Biochemist: Which surface of the target does the binder cover? The target is a bacterial acetyltransferase, or possibly one domain of it, and the binder is a nanobody.

Target: MSEPTEMTTHDPVTVEDLALVIEELEQYRERLLNETVTTAQRAKLSKSKAMSNLEPILAQIDNQLQILRDQQANLSSTH

Starting nanobody: QVQLQESGGGLVQAGDSLRLSCTTSGSTKFIQAYGWFRQAPGEEREFGASISSDGITDYADSVKGRFTISRDNAKNTVYLQMNSLKAEDTAVYYCAASYLNADGNEEDYQYWGQGTQVTVSS

The predicted pose of the binder on its target:
Amino acid sequence: MSEPTEMTTHDPVTVEDLALVIEELEQYRERLLNETVTTAQRAKLSKSKAMSNLEPILAQIDNQLQILRDQQANLSSTH
Amino acid sequence: QVQLQESGGGLVQAGDSLRLSCTTSGSTKFIQAYGWFRQAPGEEREFGASISSDGITDYADSVKGRFTISRDNAKNTVYLQMNSLKAEDTAVYYCAASYLNADGNEEDYQYWGQGTQVTVSS
């Protein structure tokens, strides 16, 4: 048991809050991928170039998802 | 889901100041950055200012020194103070929010307001 309570000046984060934000970011990530592939196909642009331009934002999304998933795992483990 | 609503736009004269407000609601505790973007008629939307959750700000060169972004977490409101307005500042101004640590790249923002018109006349 690492942290039974960490009180701040704000409302505590819930498992439901985390689940909603994780799902919203996952949907956003999928939308970015689909739109990027579709746009490159329509413009007959290099798919590898379009994906490399997308890579920095995907890395940010994946990093934020990792943070949120770790937070969710910590809340679930405390029962 | 985050909802954004801009207000404070209008018609002003060159040299005037104007403060825009962006009221936020929904899952705002996870927002890592807010931004103000603008779009003049016939032009692409361009970056104006951003503020991160830790208070780091960034500005487009065209507004640096004249515009100030700030936020009031108690009021769930982001502000854009615009001083020394010019005709070139005429645009629809959009508030944006991100779950990412975003700056001037509009693709990093997931939520957008409807925009508020600012018109600067001579």
């Amino acid at each position: 048991m690492s942290e039974p309570t960490e009180m701040t000046t704000h409302d505590p984060v819930t498992v439901e809050d985390l689940a909603l934000v994780i799902e919203e970011l996952e949907q956003y990530r999928e939308r970015l991928l689909n739109e990027t592939v579709t746009t490159a196909q329509r413009a007959k642009l290099s798919k590898s170039k379009a994906m490399s331009n997308l890579e920095p934002i995907l890395a940010q999304i994946d990093n934020q998802l990792q943070i949120l998933r770790d937070q969710q795992a910590n809340l679930s483990s405390t029962h | 889901q985050v909802q954004l609503q801009e207000s404070g736009g209008g018609l002003v004269q060159a040299g005037d100041s104007l403060r825009l407000s962006c009221t936020t609601s929904g899952s705002t505790k996870f927002i890592q950055a807010y931004g103000w973007f603008r779009q003049a008629p016939g032009e692409e939307r361009e970056f104006g200012a951003s503020i991160s959750s830790d208070g780091i700000t960034d500005y487009a060169d065209s507004v640096k020194g004249r515009f100030t972004i700030s936020r009031d977490n108690a009021k769930n409101t982001v502000y854009l103070q615009m001083n020394s307005l010019k005709a070139e500042d005429t645009a629809v101004y959009y508030c944006a929010a991100s779950y990412l640590n975003a700056d001037g790249n509009e693709e990093d923002y997931q939520y957008w307001g409807q925009g508020t018109q600012v018109t600067v006349s001579s």

Structural biologist: A largely helical face, where hydrophobic side chains such as Val21, Leu25, Tyr28, Ile57 and Ile61 lie among polar ones such as Asp17, Glu24 and Gln64. The nanobody meets it mainly through its CDR1 and CDR3 loops, and its numbering here is simply sequential. All the structures and binding effects come from computation, not measurement.

Biochemist: What does p.Leu100Ala do in the nanobody's CDR3?

Structural biologist: It makes the candidate less likely to bind, by the model. Leu100 rests against the target's Ile57, Gln60, Ile61 and Gln64, whereas the alanine version cannot be placed confidently. A methyl group is probably too small to cover that patch. The starting sequence remains the working design.

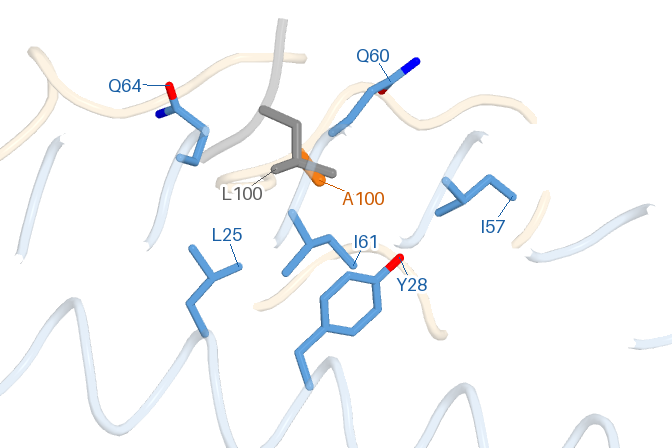
The p.Leu100Ala substitution near target Ile57, Gln60, Ile61 and Gln64, with the old side chain gray, the new one orange and target residues blue. Here and below, any dashes link polar atoms that lie close in one sampled model; the description keeps to bonds found in a majority of the models.

Biochemist: And next door, p.Tyr99Trp?

Structural biologist: Predicted binding is again less likely, so tyrosine stays. Tyr99 lies on the target's Val21, Glu24 and Leu25 and hydrogen-bonds to Glu24. With tryptophan, no reliable arrangement emerges. Its larger ring system, lacking the hydroxyl, may fit this site poorly.

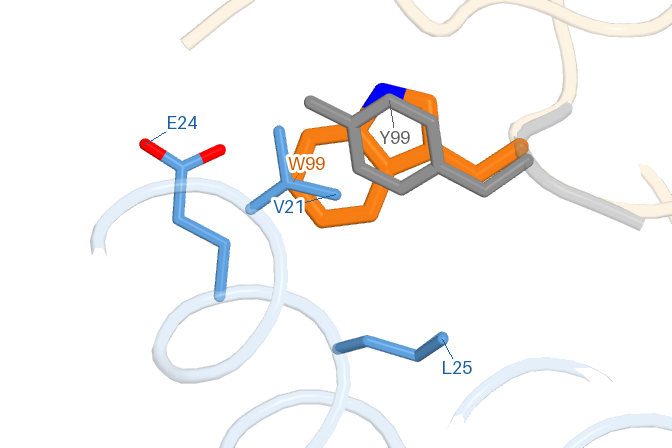
Close-up of p.Tyr99Trp with target Val21, Glu24 and Leu25.

Biochemist: What about p.Phe30Leu, in CDR1?

Structural biologist: This candidate is more likely to bind, by the model, and becomes the working design. Phe30 touches the target's Val13, Asp17, Leu18, Val21 and Leu68. Leucine keeps the hydrophobic partners and gives up Asp17, against which the binder's Lys29 now packs. A smaller, branched side chain may settle into this aliphatic patch more easily than a flat ring.

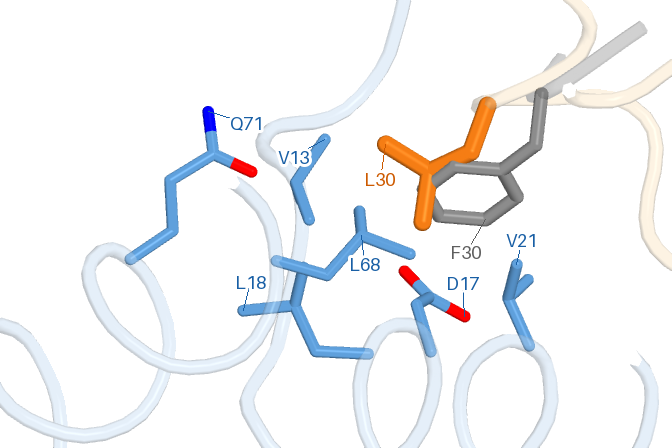
Close-up of p.Phe30Leu with target Val13, Asp17, Leu18, Val21 and Leu68.

Biochemist: How does p.Tyr99Asp compare with that design?

Structural biologist: The model makes it far less likely to bind, and it is dropped. Tyrosine's packing and hydrogen bond give way to an uncertain placement. Aspartate removes the ring from Val21 and Leu25 and would bring a negative charge near the target's Glu24, both plausible penalties.

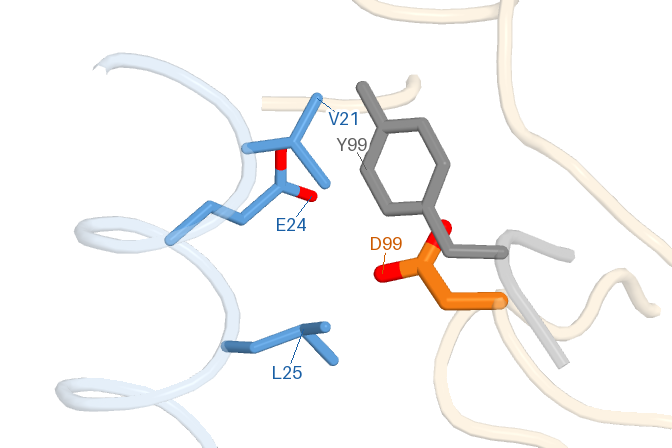
Position 99 with p.Tyr99Asp, beside target Val21, Glu24 and Leu25.

Biochemist: And p.Tyr111Phe, at the end of CDR3?

Structural biologist: The predicted chance of binding is about the same, so the working design stands. Without the hydroxyl, the hydrogen bond to the target's Glu24 disappears and the ring only grazes it. Meanwhile the binder's Leu100 gains packing on Ile57, and its Asn101 a backbone hydrogen bond to Gln60. Either the lost bond matters little or these offset it.

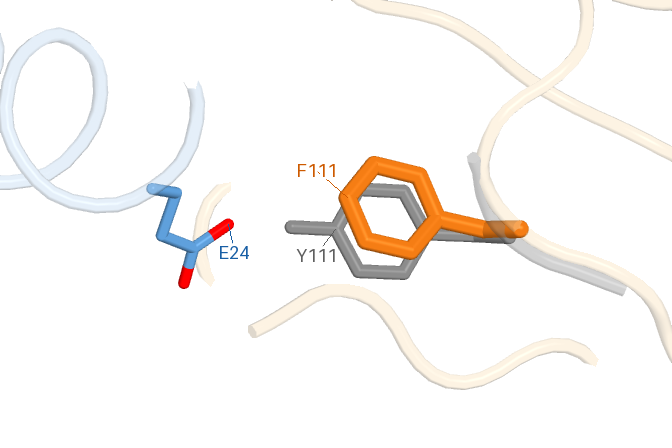
Close-up of p.Tyr111Phe with target Glu24.

Biochemist: What does p.Tyr99Trp do now that Leu30 is present?

Structural biologist: It still leaves the nanobody less likely to bind, by the model, and is set aside. This time there is a structure to read: tryptophan covers the target's Val21 and Leu25 but loses both the packing and the hydrogen bond with Glu24. The binder's Leu30 picks up Asp17. Tyrosine seems better suited to serving the hydrophobic and acidic neighbors together.

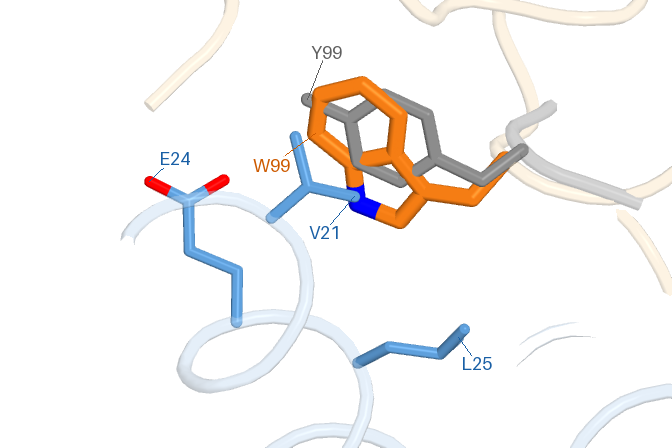
The p.Tyr99Trp substitution beside target Val21, Glu24 and Leu25.

Biochemist: What happens with p.Glu107Gly, in CDR3?

Structural biologist: Binding is modelled as roughly equally likely, and glycine is not adopted. Position 107 holds the target's Tyr28 through a backbone hydrogen bond, which glycine preserves, while the binder's Asp108 gains packing on Ile57. The glutamate side chain apparently adds little.

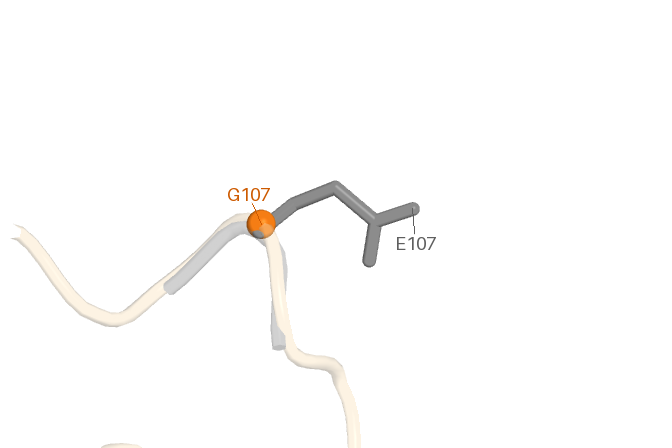
Close-up of p.Glu107Gly, with no target residue near enough to draw.

Biochemist: Back in CDR1, what about p.Leu30Asp?

Structural biologist: That candidate is far less likely to bind, by the model, so leucine stays. Leu30 nestles among the target's Val13, Leu18, Val21 and Leu68; with aspartate, the complex has no dependable geometry. Burying a carboxylate there would cost it its surrounding water, and the target's Asp17 could repel it.

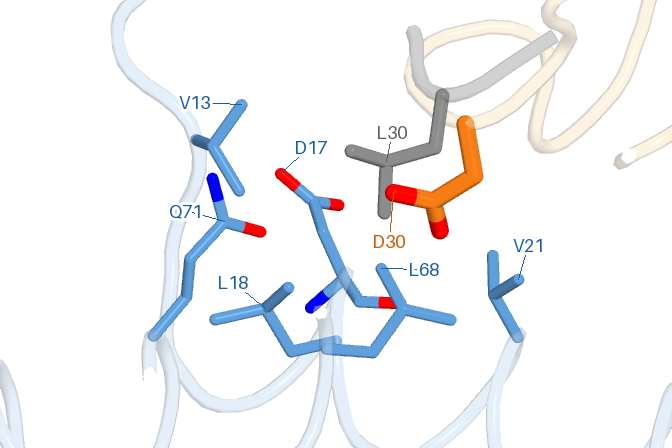
The p.Leu30Asp variant laid onto the earlier design's pose, with target Val13, Asp17, Leu18, Val21 and Leu68.

Biochemist: And its neighbor, with p.Lys29Tyr?

Structural biologist: The model finds binding much less likely, and lysine is retained. Lys29 packs against the target's Asp17, forms a salt bridge with it and hydrogen-bonds to the backbone of Pro12. The tyrosine version finds no convincing position. A neutral ring cannot make that salt bridge, and its bulk may be awkward too.

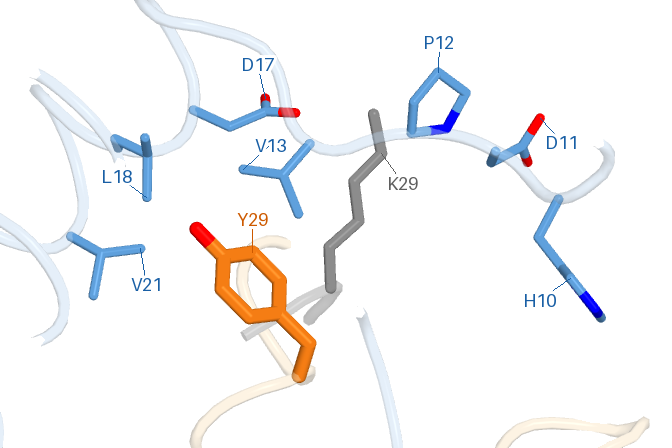
Close-up of p.Lys29Tyr with target Asp11, Pro12, Val13 and Asp17.

Biochemist: How does p.Lys29Val fare?

Structural biologist: It is less likely to bind than the working design, by the model, though it falls less far than tyrosine. Valine still touches the target's Asp17, but the salt bridge and the bond to Pro12 are gone. Both replacements suggest that lysine's long reach and charged tip matter, and it stays.

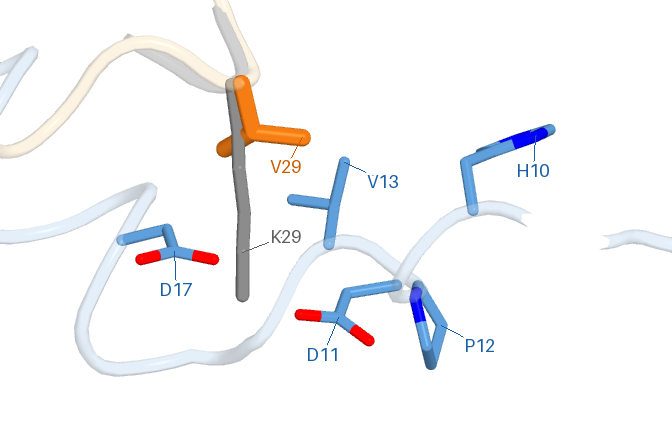
The p.Lys29Val substitution beside target Pro12, Val13 and Asp17.

Biochemist: What of p.Leu100Glu, in CDR3?

Structural biologist: Predicted binding becomes far less likely, and the candidate is discarded. In the working design, Leu100 lies against the target's Gln60, Ile61 and Gln64; glutamate leaves the placement unresolved. Taken with alanine, this suggests the site needs both bulk and a nonpolar surface.

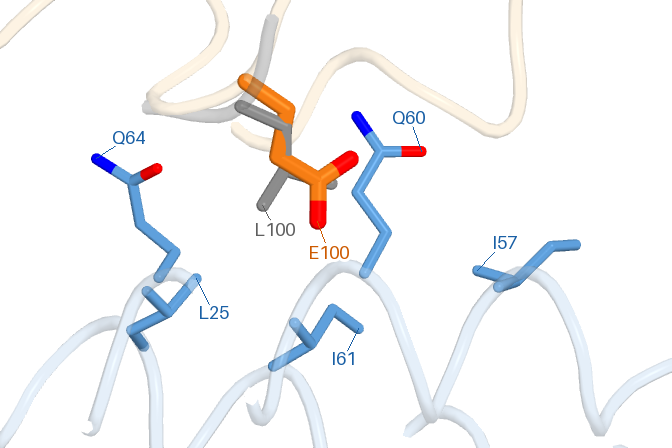
Close-up of p.Leu100Glu with target Ile57, Gln60, Ile61 and Gln64.

Biochemist: And p.Leu30Gln?

Structural biologist: Less likely to bind, by the model, so it is not kept. Glutamine maintains contact with the target's Leu18, Val21 and Leu68 but loses Val13. A neutral amide seems easier to accommodate than aspartate's charge, yet still a poorer match for this greasy patch than leucine.

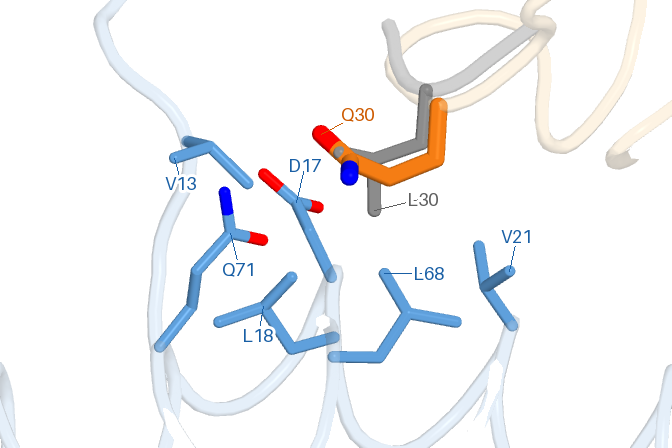
Position 30 with p.Leu30Gln, among target Val13, Leu18, Val21 and Leu68.

Biochemist: What does p.Ser27Ala do, also in CDR1?

Structural biologist: It leaves the modelled likelihood of binding essentially unchanged, and serine stays. Ser27 only brushes the target's Leu20 and Glu24, and alanine brushes just Leu20. The binder's Tyr99 also loses its hydrogen bond to Glu24, so that bond alone probably does not explain tyrosine's advantage.

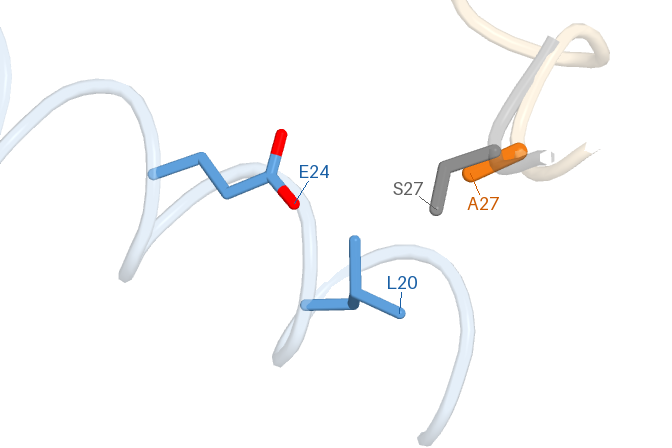
Close-up of p.Ser27Ala with target Leu20 and Glu24.

Biochemist: How about p.Glu107Leu?

Structural biologist: By the model, this one is more likely to bind, and it becomes the working design. The backbone bond to the target's Tyr28 survives, and leucine adds packing on Ile57. The nanobody also shifts, bringing its Gln110 against Leu25. Since glycine made no real difference, the gain probably comes from new hydrophobic contact rather than simply removing a charge.

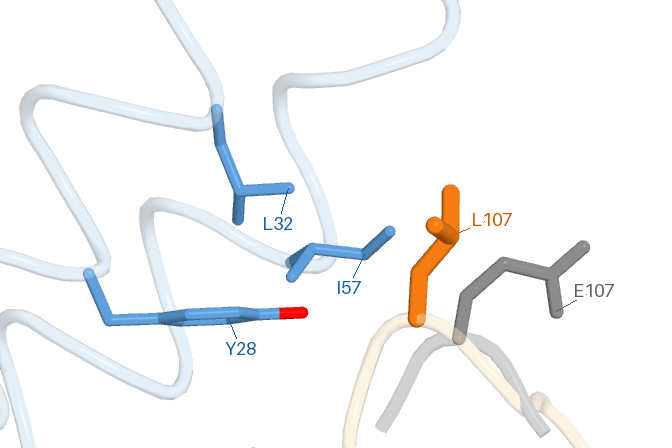
Close-up of p.Glu107Leu with target Tyr28, Leu32 and Ile57.

Biochemist: And p.Asp108Leu on top of that?

Structural biologist: Binding is predicted to be more likely again, so the working design takes this leucine too. Asp108 hardly reaches the target's Ile57 and Gln60, whereas leucine packs against both, although the binder's Leu100 lets go of Gln60. A nonpolar side chain is presumably a better partner for Ile57 than a carboxylate.

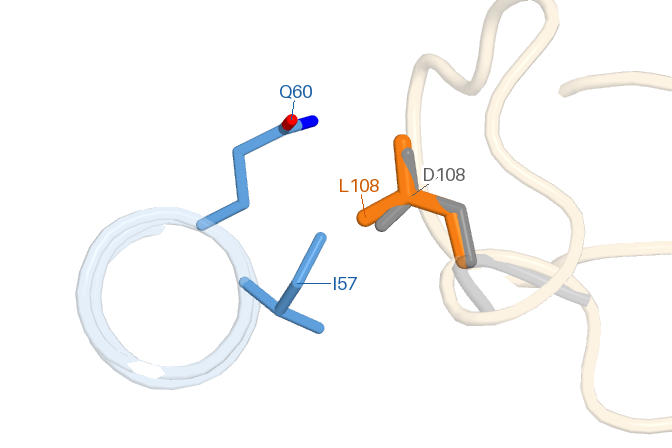
The p.Asp108Leu substitution beside target Ile57 and Gln60.

Biochemist: What about p.Asn105Ser, in the same loop?

Structural biologist: The candidate is about as likely to bind, by the model, and is not carried forward. Asn105 only skims the target's Ile57, and serine makes no lasting contact, so there seems little to lose.

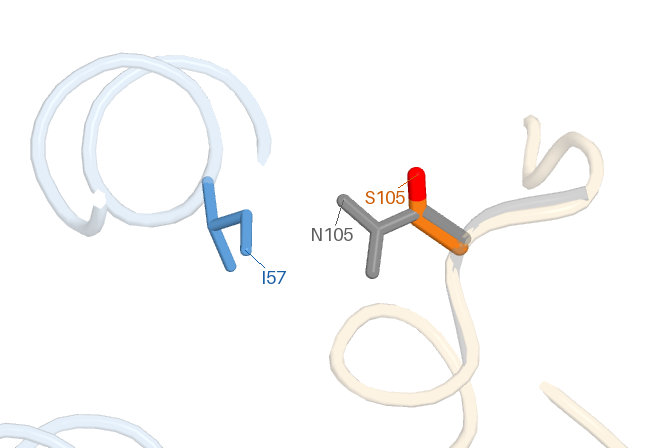
Close-up of p.Asn105Ser with target Ile57.

Biochemist: And p.Ser98Thr, near the start of CDR3?

Structural biologist: The model sees no real change in the chance of binding, so serine remains. Neither side chain touches the target consistently. The neighboring Tyr99 loses its hydrogen bond to the target's Glu24, again without evident cost.

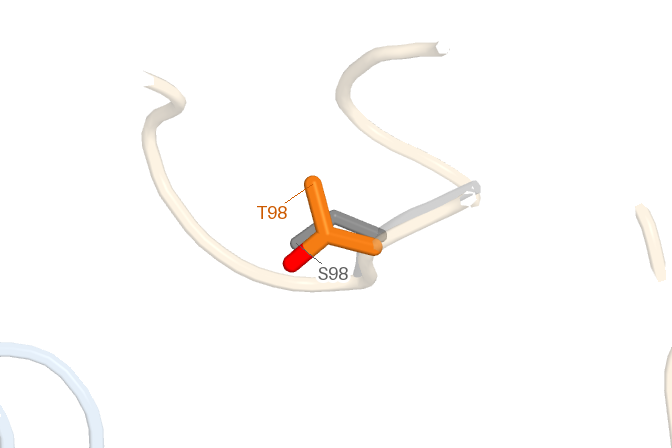
Close-up of p.Ser98Thr, with no target residue within drawing range.

Biochemist: What does p.Asn101Glu do?

Structural biologist: Binding is neither clearly more nor less likely, by the model, and the working design holds. Asn101 has only glancing contact with the target's Gln60, while the glutamate version forms a backbone hydrogen bond to it. The contacts don't explain why that brings no gain.

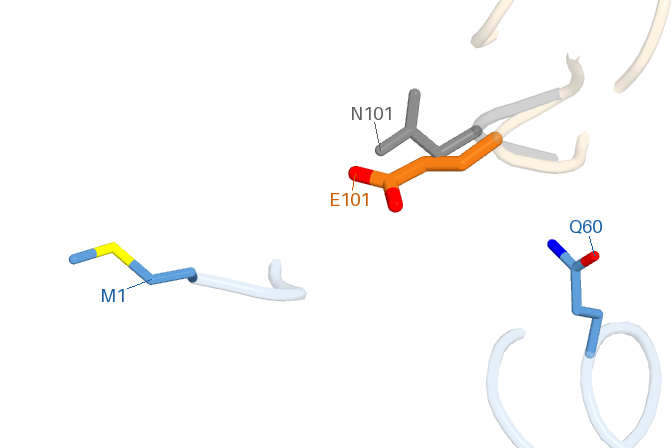
Close-up of p.Asn101Glu with target Met1 and Gln60.

Biochemist: And p.Asn101Tyr?

Structural biologist: It too is predicted to be about as likely to bind, so asparagine stays. Tyrosine likewise replaces the faint contact with a backbone bond to the target's Gln60. With an acid and an aromatic ring behaving alike, this side chain seems to matter little.

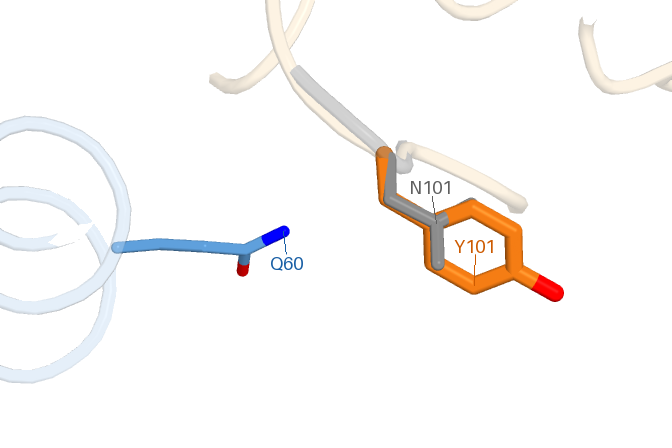
Position 101 with p.Asn101Tyr, beside target Gln60.

Biochemist: Which design comes out best overall?

Structural biologist: The one combining p.Phe30Leu, p.Glu107Leu and p.Asp108Leu. By the model, it is far more likely to bind than the starting nanobody, and its interface is predicted with confidence.

Final nanobody: QVQLQESGGGLVQAGDSLRLSCTTSGSTKLIQAYGWFRQAPGEEREFGASISSDGITDYADSVKGRFTISRDNAKNTVYLQMNSLKAEDTAVYYCAASYLNADGNELLYQYWGQGTQVTVSS

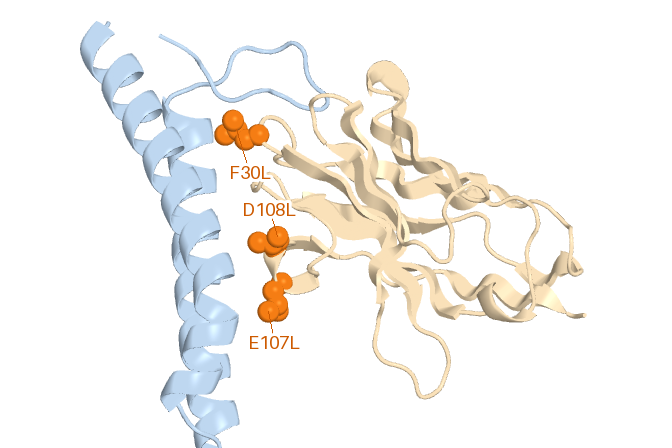
The whole final complex, with the target pale blue, the binder pale orange and the side chains that differ from the start as orange spheres.

Biochemist: So what does this target want from a binder?

Structural biologist: In CDR1, the predictions favor Lys29, reaching the target's Asp17 and the backbone of Pro12, and an aliphatic Leu30 against Val13, Leu18 and Val21. In CDR3, they favor Tyr99 across the target's Val21, Glu24 and Leu25, Leu100 against Ile61 and Gln64, and leucines at 107 and 108 covering Ile57. Backbone hydrogen bonds from the binder's 107 and 109 to Tyr28, and packing by its Gln110, round out the modelled interface. Binder positions 27, 98, 101, 105 and 111 tolerate the substitutions tried. The predictions argue against acids at 30, 99 or 100, a polar amide at 30, tryptophan at 99, shrinking Leu100, and trading Lys29 for an uncharged side chain.